Fitting a minibinder to an acylphosphatase

How does a small helical protein hold on to a surface made of arginines, glycine-containing loops and a few hydrophobic side chains? Charged and polar groups are comfortable in water, so a binder that covers them has to offer something in exchange. That is the problem posed by this site on acylphosphatase from Hyphomicrobiales, an enzyme that hydrolyzes acyl phosphates.

The target sequence: MHVRIEGRVQGVGFRACVERRALTLGLSGWVRNRYDGAVEAVLHGPPRQVADMLRACEEGPRASRVTRVDVREESGEAYSGFEVRRTE

The starting design, an 88-residue minibinder: MTDEEIIKERIEIFEELKNSGLFKSKKLLSLAYDLIGMFKSVDDSEKFNFYFNKVSKALSYLINRDPEYYFLFKDLALDATEIYERAQ

Predicted starting complex, target first:
């Protein structure tokens, strides 16, 4: 799954929250900030665990204000583990 | 956004959160100031590493004690570190 999260979502704990939860759920992929203000992620794993992560992204961490979550299927290459990528 | 604009935005958000009473203890306020120190020192390796070491120790205490503060401060530390690395 490719996910784009909009709102007050940068500098509010989003990437660290997604990283920690992905490791707990056994998801692979990555998360990053975008220079346009969004948080972007790729999530690979069992459908139930991906759905759990997506619900968490709709809520966001306490300091955030999520206004939009766009989800798109991604025909994925396998990822090893989960990483926080550089801002792009 | 340029790195300078990112630094300004992150500091403004942090000041907003501070004024709302989110940082309830002297320890959390001290950590907040150390994190601002990282952002203001991205061009000075000695000062940056001084604040980075203090922030890193505080984050290791927060991860199991107060995950919401951990996520917030970790996310901001990632931003400051990325900017520091680009300035090298």
């Amino acid at each position: 799954m490719h996910v784009r999260i909009e709102g007050r979502v940068q500098g509010v704990g989003f990437r660290a929250c997604v990283e920690r939860r992905a490791l707990t759920l056994g998801l692979s992929g990555w998360v990053r900030n975008r220079y346009d203000g969004a948080v972007e992620a790729v999530l690979h794993g069992p459908p139930r665990q991906v759905a759990d992560m997506l619900r968490a992204c709709e809520e966001g961490p306490r300091a955030s204000r999520v206004t939009r979550v766009d989800v798109r299927e991604e025909s994925g290459e396998a990822y090893s583990g989960f990483e926080v990528r550089r801002t792009e | 956004m340029t790195d300078e604009e990112i630094i300004k935005e992150r500091i403004e958000i942090f000041e907003e959160l501070k004024n709302s009473g989110l940082f309830k203890s002297k320890k959390l306020l001290s950590l907040a100031y150390d994190l601002i120190g990282m952002f203001k020192s991205v061009d000075d390796s000695e000062k940056f590493n001084f604040y980075f070491n203090k922030v890193s120790k505080a984050l290791s205490y927060l991860i199991n004690r107060d995950p919401e503060y951990y996520f917030l401060f970790k996310d901001l530390a990632l931003d400051a570190t990325e900017i520091y690395e680009r300035a090298q």

All structures and binding effects here are computed, and only experiments could confirm them. Each variant makes one or more swaps in the incumbent, the best design so far, and is compared with it. Swaps always refer to the binder, and target residues are identified as such.

Variant 1. What happens when R10A trims an arginine on helix 1 to alanine? Result: computed binding goes down sharply. R10 hydrogen-bonds to target Q10 and lies against target Q10 and G11, whereas alanine keeps no lasting hold on either. A methyl group is probably too short to reach this loop, and it cannot donate a hydrogen bond.

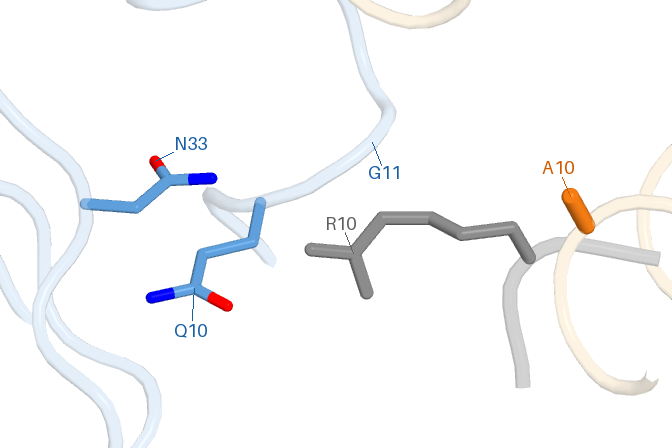
R10A beside target Q10, G11 and N33, with the old side chain in gray, the new one in orange and target residues in blue. Each close-up shows one of several predicted models, with close polar atoms joined by dashes; the text follows the consensus of the predictions, so the two can differ.

Variant 2. Does it matter if E16Q removes a negative charge from helix 1? Result: the swap is predicted to be harmless, with no clear gain, and the incumbent stays. E16 forms a salt bridge with target R8, while the similarly sized glutamine finds no regular partner. The bridge appears to add little, perhaps because water competes well for both charges.

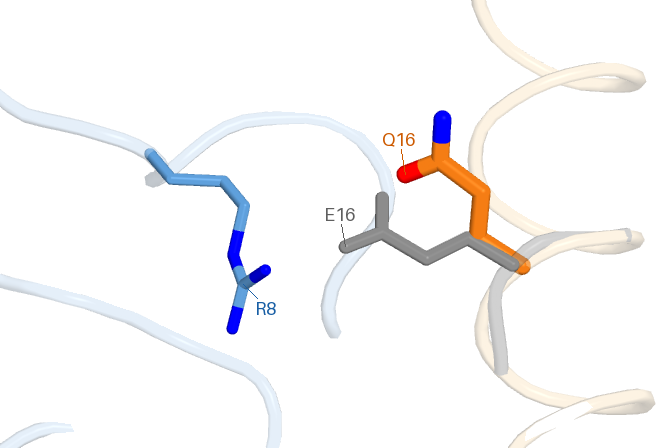
E16Q shown with target R8.

Variant 3. What does E68D, a shorter acid on helix 4, do? Result: computed binding is essentially unchanged, and E68 is retained. The glutamate only grazes target P61 and R62, while aspartate forms a salt bridge with that arginine. An extra ion pair in a model does not necessarily make a better design.

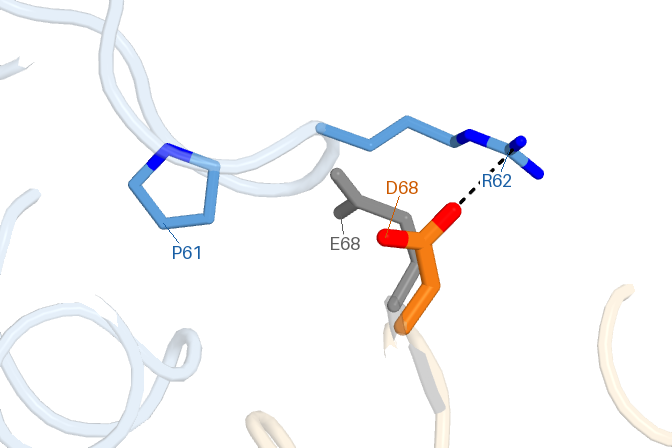
E68D next to target P61 and R62.

Variant 4. How does the charge reversal E82K on helix 4 fare? Result: a large predicted loss. E82 rests against target R86 and T87 and hydrogen-bonds to both the backbone and side chain of that threonine. With lysine, the calculation finds no reliable placement for the binder, so the new contacts are unknown. Repulsion from nearby target arginines is a plausible cause.

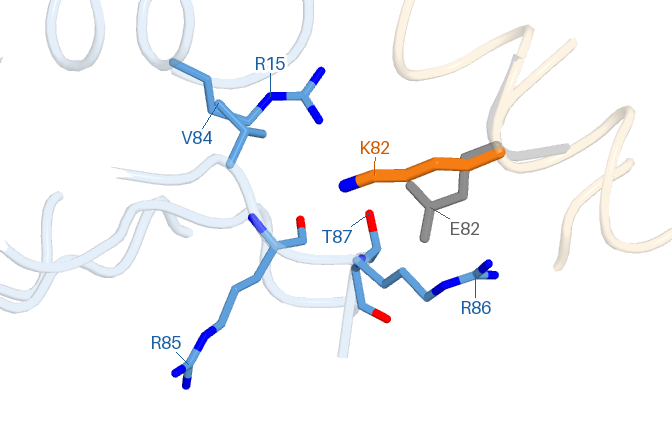
E82K laid onto the earlier design's pose, near target R15, R86 and T87.

Variant 5. What comes of changing helix 4 with F71M/D75Y? Result: the variant is predicted to bind more weakly. D75 hydrogen-bonds to the backbone of target G13, F14, R15 and A16 and pairs with the charge of target R15. Tyrosine gives up that network, instead touching target R15, A16 and V84 and hydrogen-bonding to target E19. Methionine keeps most of F71's contacts but misses target G13. Elsewhere, binder D79 loses its hydrogen bond to target N33, while binder M1 and I13 gain contacts. Neither swap can be blamed alone.

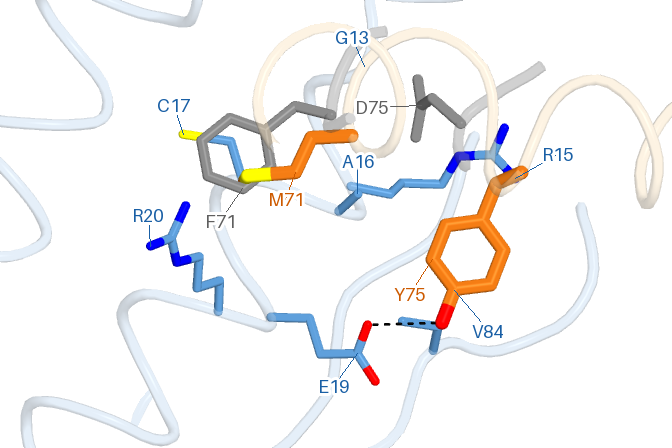
F71M/D75Y among target G13, R15, A16, C17, E19, R20 and V84.

Variant 6. And if the tyrosine comes with a loop swap, as L22S/D75Y? Result: this pair is also disfavored by the calculation. Serine drops L22's faint contact with target R62. Y75 again trades the backbone network for target A16, V84 and E19, and binder F71 and K74 lose some packing. Since both variants share D75Y, it is the likeliest cause, although neither isolates it.

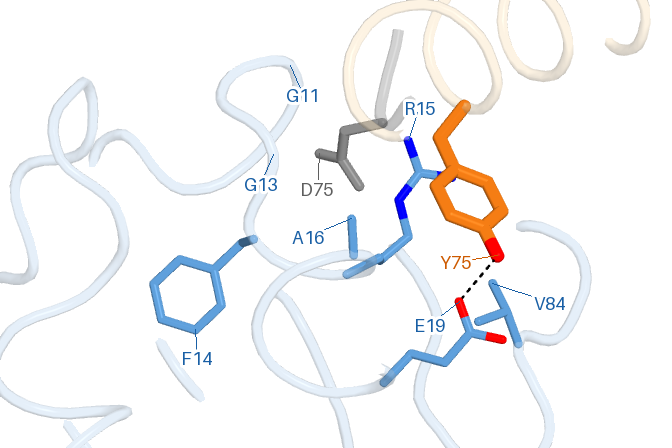
D75Y with target G13, F14, R15, A16, E19 and V84.

Variant 7. What is the effect of E82M, which puts a neutral side chain in place of the acid? Result: computed binding goes down. Methionine still leans on target R86, but the packing and hydrogen bonds with target T87 disappear. The loss is milder than with lysine, suggesting that removing the acid has one cost and adding a positive charge has another.

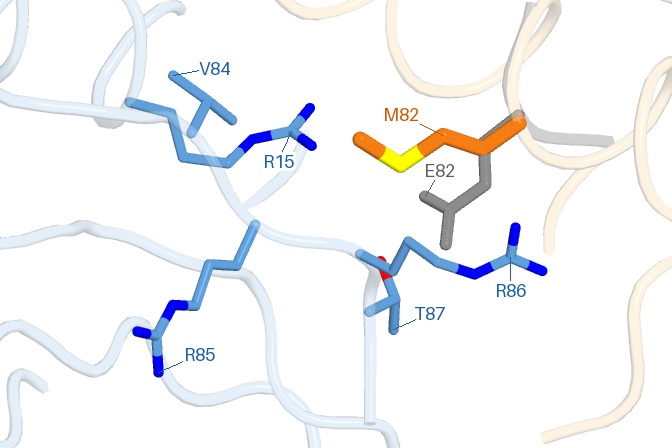
E82M near target R15, R86 and T87.

Variant 8. How does helix 4 take the two arginines of L72R/E85R? Result: the variant is predicted to bind far more weakly. In the incumbent, L72 sits against target V12 and E85 forms a salt bridge with target R86. The variant's position on the target is too uncertain to read contacts from. Placing a charge against valine could be costly, as could turning an ion pair into a repulsion.

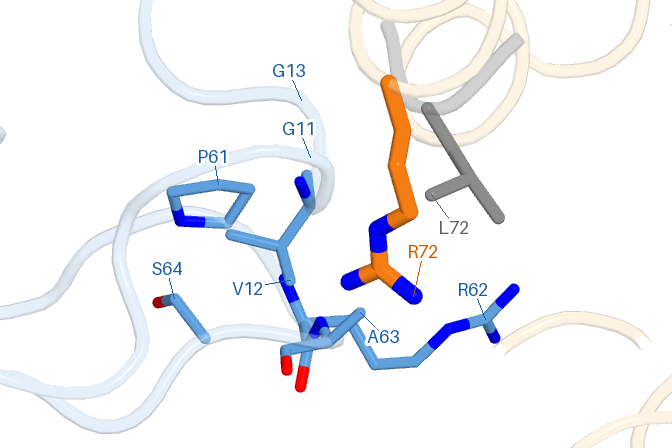
L72R laid onto the earlier design's pose, near target V12, P61, R62 and A63.

Variant 9. What about L72F/E82A, which enlarges one helix 4 side chain and shrinks another? Result: it is strongly disfavored by the calculation. Again no trustworthy complex emerges. Alanine cannot reproduce E82's hydrogen bonds to target T87, and phenylalanine may crowd the space beside target V12. Because other swaps of E82 are predicted to hurt on their own, this says little about L72F itself.

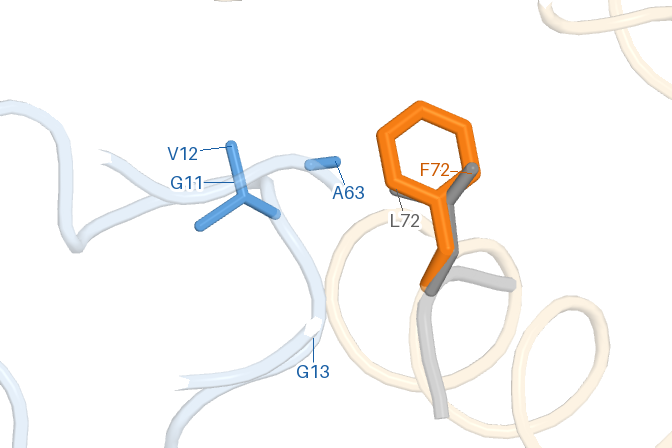
L72F beside target G11, V12, G13 and A63.

Variant 10. What does R10T, a small polar residue on helix 1, bring? Result: a predicted loss. Threonine can form hydrogen bonds, yet it maintains none of arginine's contacts with target Q10 and G11. As with alanine, reach seems to be lacking, though the contacts do not explain why threonine costs less.

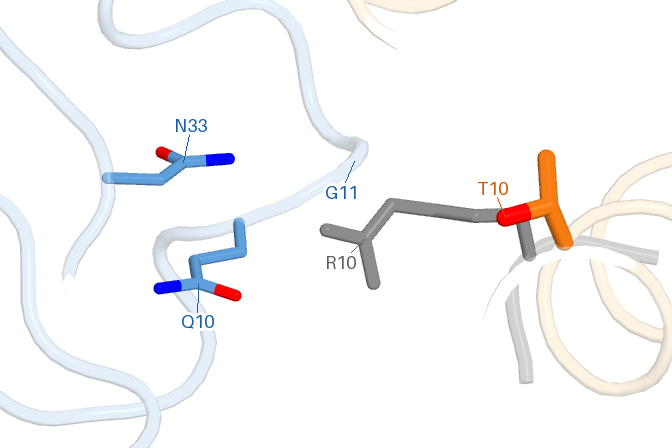
R10T with target Q10, G11 and N33.

Variant 11. What follows when L31Q/I63Q replaces hydrophobic residues on helices 2 and 3 with glutamine? Result: the variant is predicted to bind much more tightly, and it becomes the incumbent. Position 31 has no persistent target contact before or after. Position 63 hydrogen-bonds through its backbone to target R20 in both designs. The contacts therefore do not account for the gain. Glutamine may suit the binder's own fold or exposed surface better, but the two swaps cannot be judged separately.

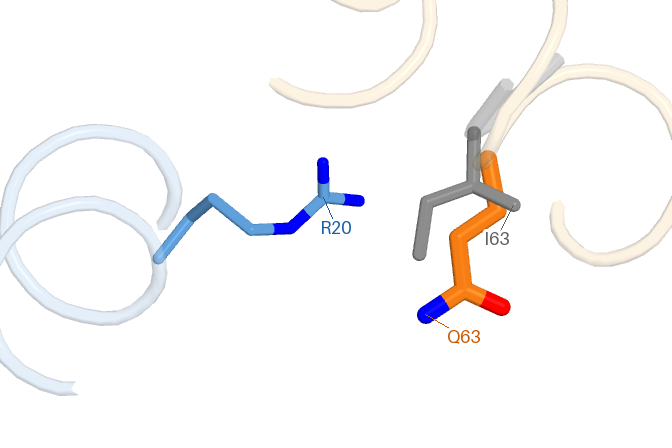
I63Q beside target R20.

Variant 12. With both glutamines carried forward, how does R10H compare? Result: the swap is predicted to be harmful. Histidine touches target G11 but loses the hydrogen bond and packing with target Q10. A new salt bridge between binder K74 and target E19 does not make up the difference. All three replacements suggest that arginine's length and hydrogen-bonding tip matter here.

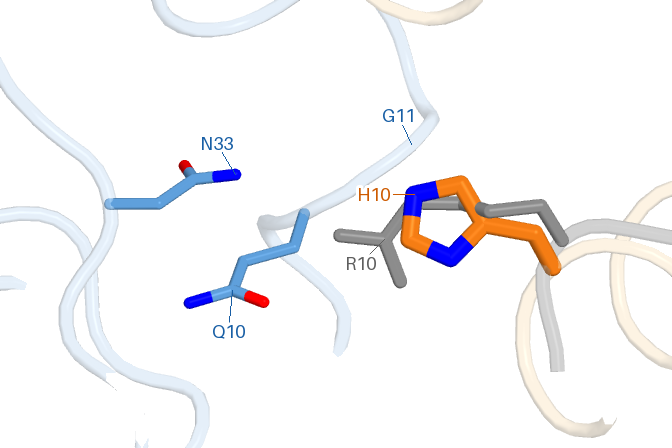
R10H near target Q10, G11 and N33.

Variant 13. What happens when L22F puts an aromatic ring in a binder loop? Result: computed binding goes up, and this variant takes over as the incumbent. L22 lies against target R62, and phenylalanine keeps that contact while extending to target A63. Binder I13 also gains packing with target V12, and binder Y70 with target R20. The broader ring probably covers this target loop more fully and may help seat the rest of the interface.

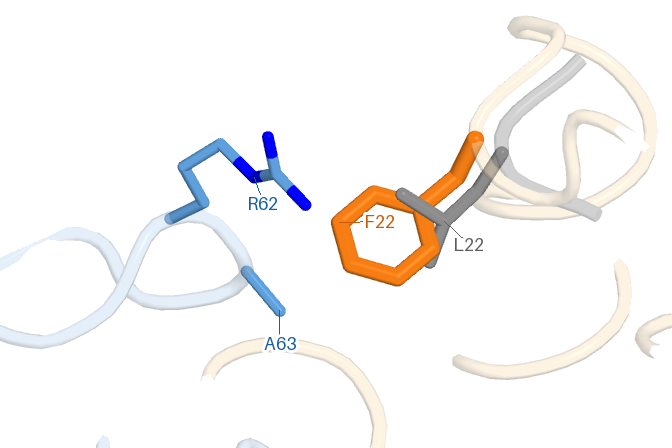
L22F with target R62 and A63.

Variant 14. How do the two tryptophans of E68W/F71W fare on helix 4? Result: a large predicted loss. W68 touches target P61 and R62 but lacks the hydrogen bond that E68 now makes to the backbone of target R62. W71 retains target G13, A16 and C17 but loses target R20, as do binder Q63 and Y70. The added bulk may shift the binder, with either ring or both responsible.

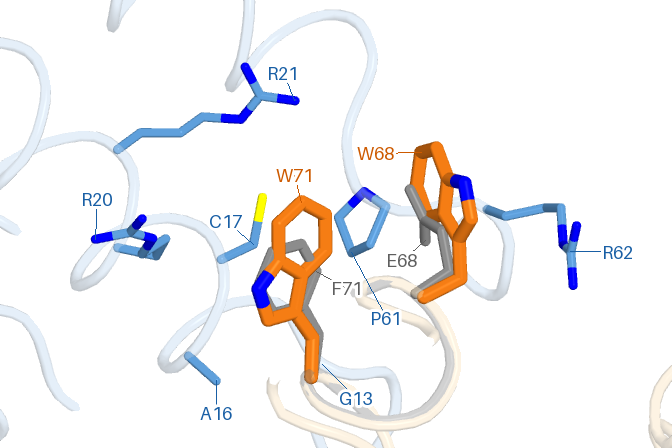
E68W/F71W among target G13, A16, C17, R20, P61 and R62.

Variant 15. What does K74I/E82R, also on helix 4, do? Result: computed binding falls steeply. Isoleucine touches target A16 just as lysine does. R82 stays against target R86 but forfeits E82's salt bridge to it and the hydrogen bonds to target T87. It also brings positive charge close to target R15. This echoes E82K, though K74I may contribute.

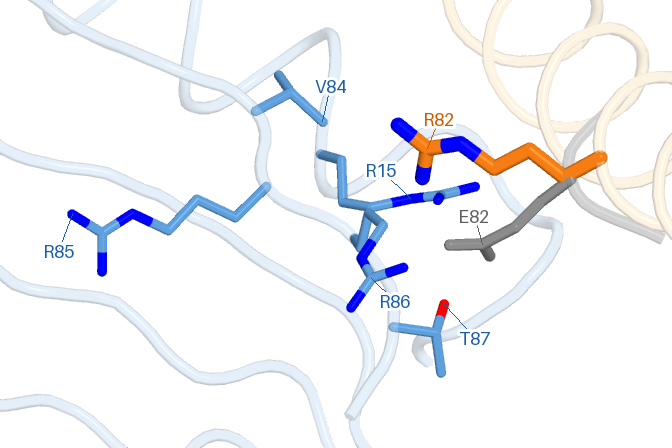
E82R near target R15, R86 and T87.

Variant 16. Does one extra methylene, in D75E, make a difference? Result: the variant is predicted to bind much more weakly. Glutamate keeps the salt bridge with target R15, but its hydrogen bonds to the target backbone shift, gaining G11 and losing A16. Binder Q63 and Y70 let go of target R20, and binder E68 exchanges its hydrogen bond to the backbone of target R62 for a salt bridge. The longer acid seems to fit only by displacing its neighbors.

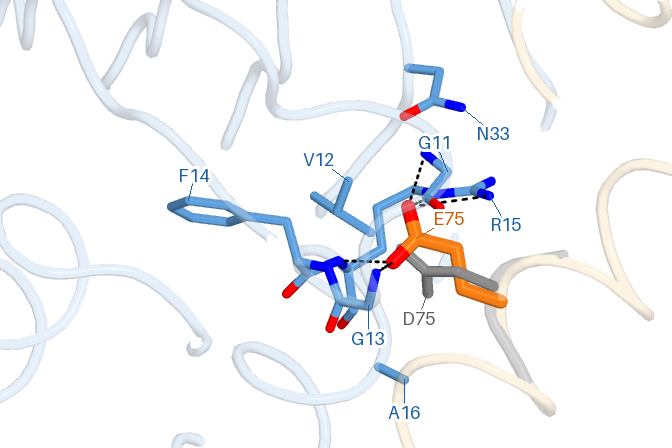
D75E against target G11, G13, F14, R15 and A16.

Variant 17. What if K74L replaces a helix 4 lysine with leucine? Result: the calculation disfavors it. Both side chains touch target A16, so the direct contact offers no explanation. However, binder Y70 loses its packing with target R20 and binder L78 with target R15, hinting at an indirect effect on how the helix sits.

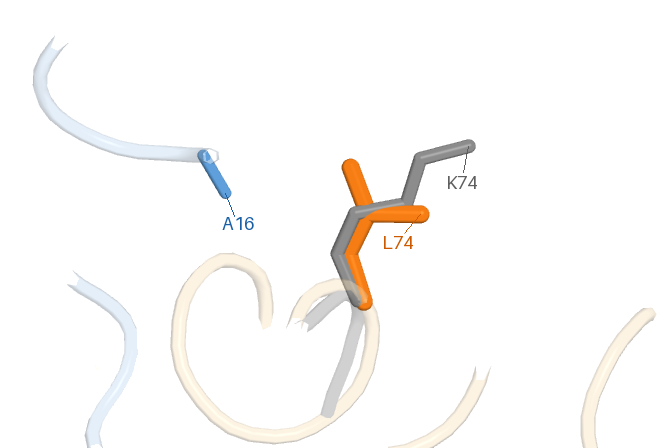
K74L beside target A16.

The best design overall is variant 13, which carries L22F/L31Q/I63Q and is predicted to bind much more tightly than the start. Its interface is modelled with confidence.

The final sequence: MTDEEIIKERIEIFEELKNSGFFKSKKLLSQAYDLIGMFKSVDDSEKFNFYFNKVSKALSYLQNRDPEYYFLFKDLALDATEIYERAQ

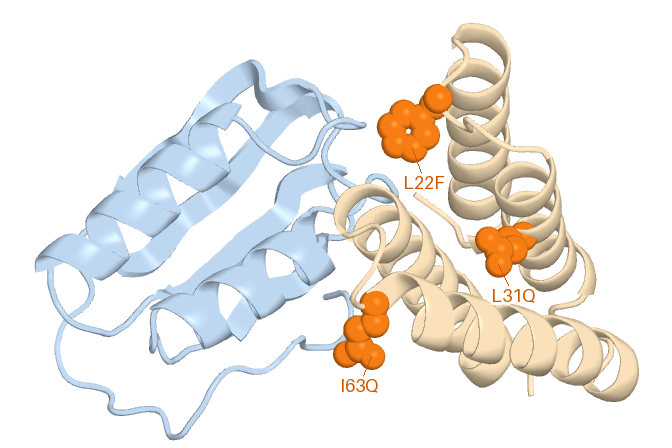
The final complex, with the target in pale blue, the binder in pale orange and side chains that differ from the start as orange spheres.

What does this target want from a binder? The predictions favor precisely placed acids on helix 4. Position 75 calls for aspartate, whose carboxylate meets the backbone of target G13 through A16 and the charge of target R15, much as a phosphate might. Position 82 calls for glutamate, facing target R86 and T87. On helix 1, arginine is favored at position 10, where it reaches target Q10 and G11.

Around these polar anchors, the calculation prefers phenylalanine at binder position 22, against target R62 and A63, and glutamines at 31 and 63, tested only as a pair. Binder K74 is worth keeping, and so are the hydrophobic F71 and L72, though evidence for those two comes only from combined swaps. Binder positions 16 and 68 tolerate the conservative swaps tried.

The predictions argue against shortening binder R10, lengthening or replacing D75, making position 82 neutral or especially positive, and placing tryptophans at both 68 and 71. Matching this target's charge appears to be only part of the job, since each anchoring side chain also needs the length and shape to meet its partners without displacing the others.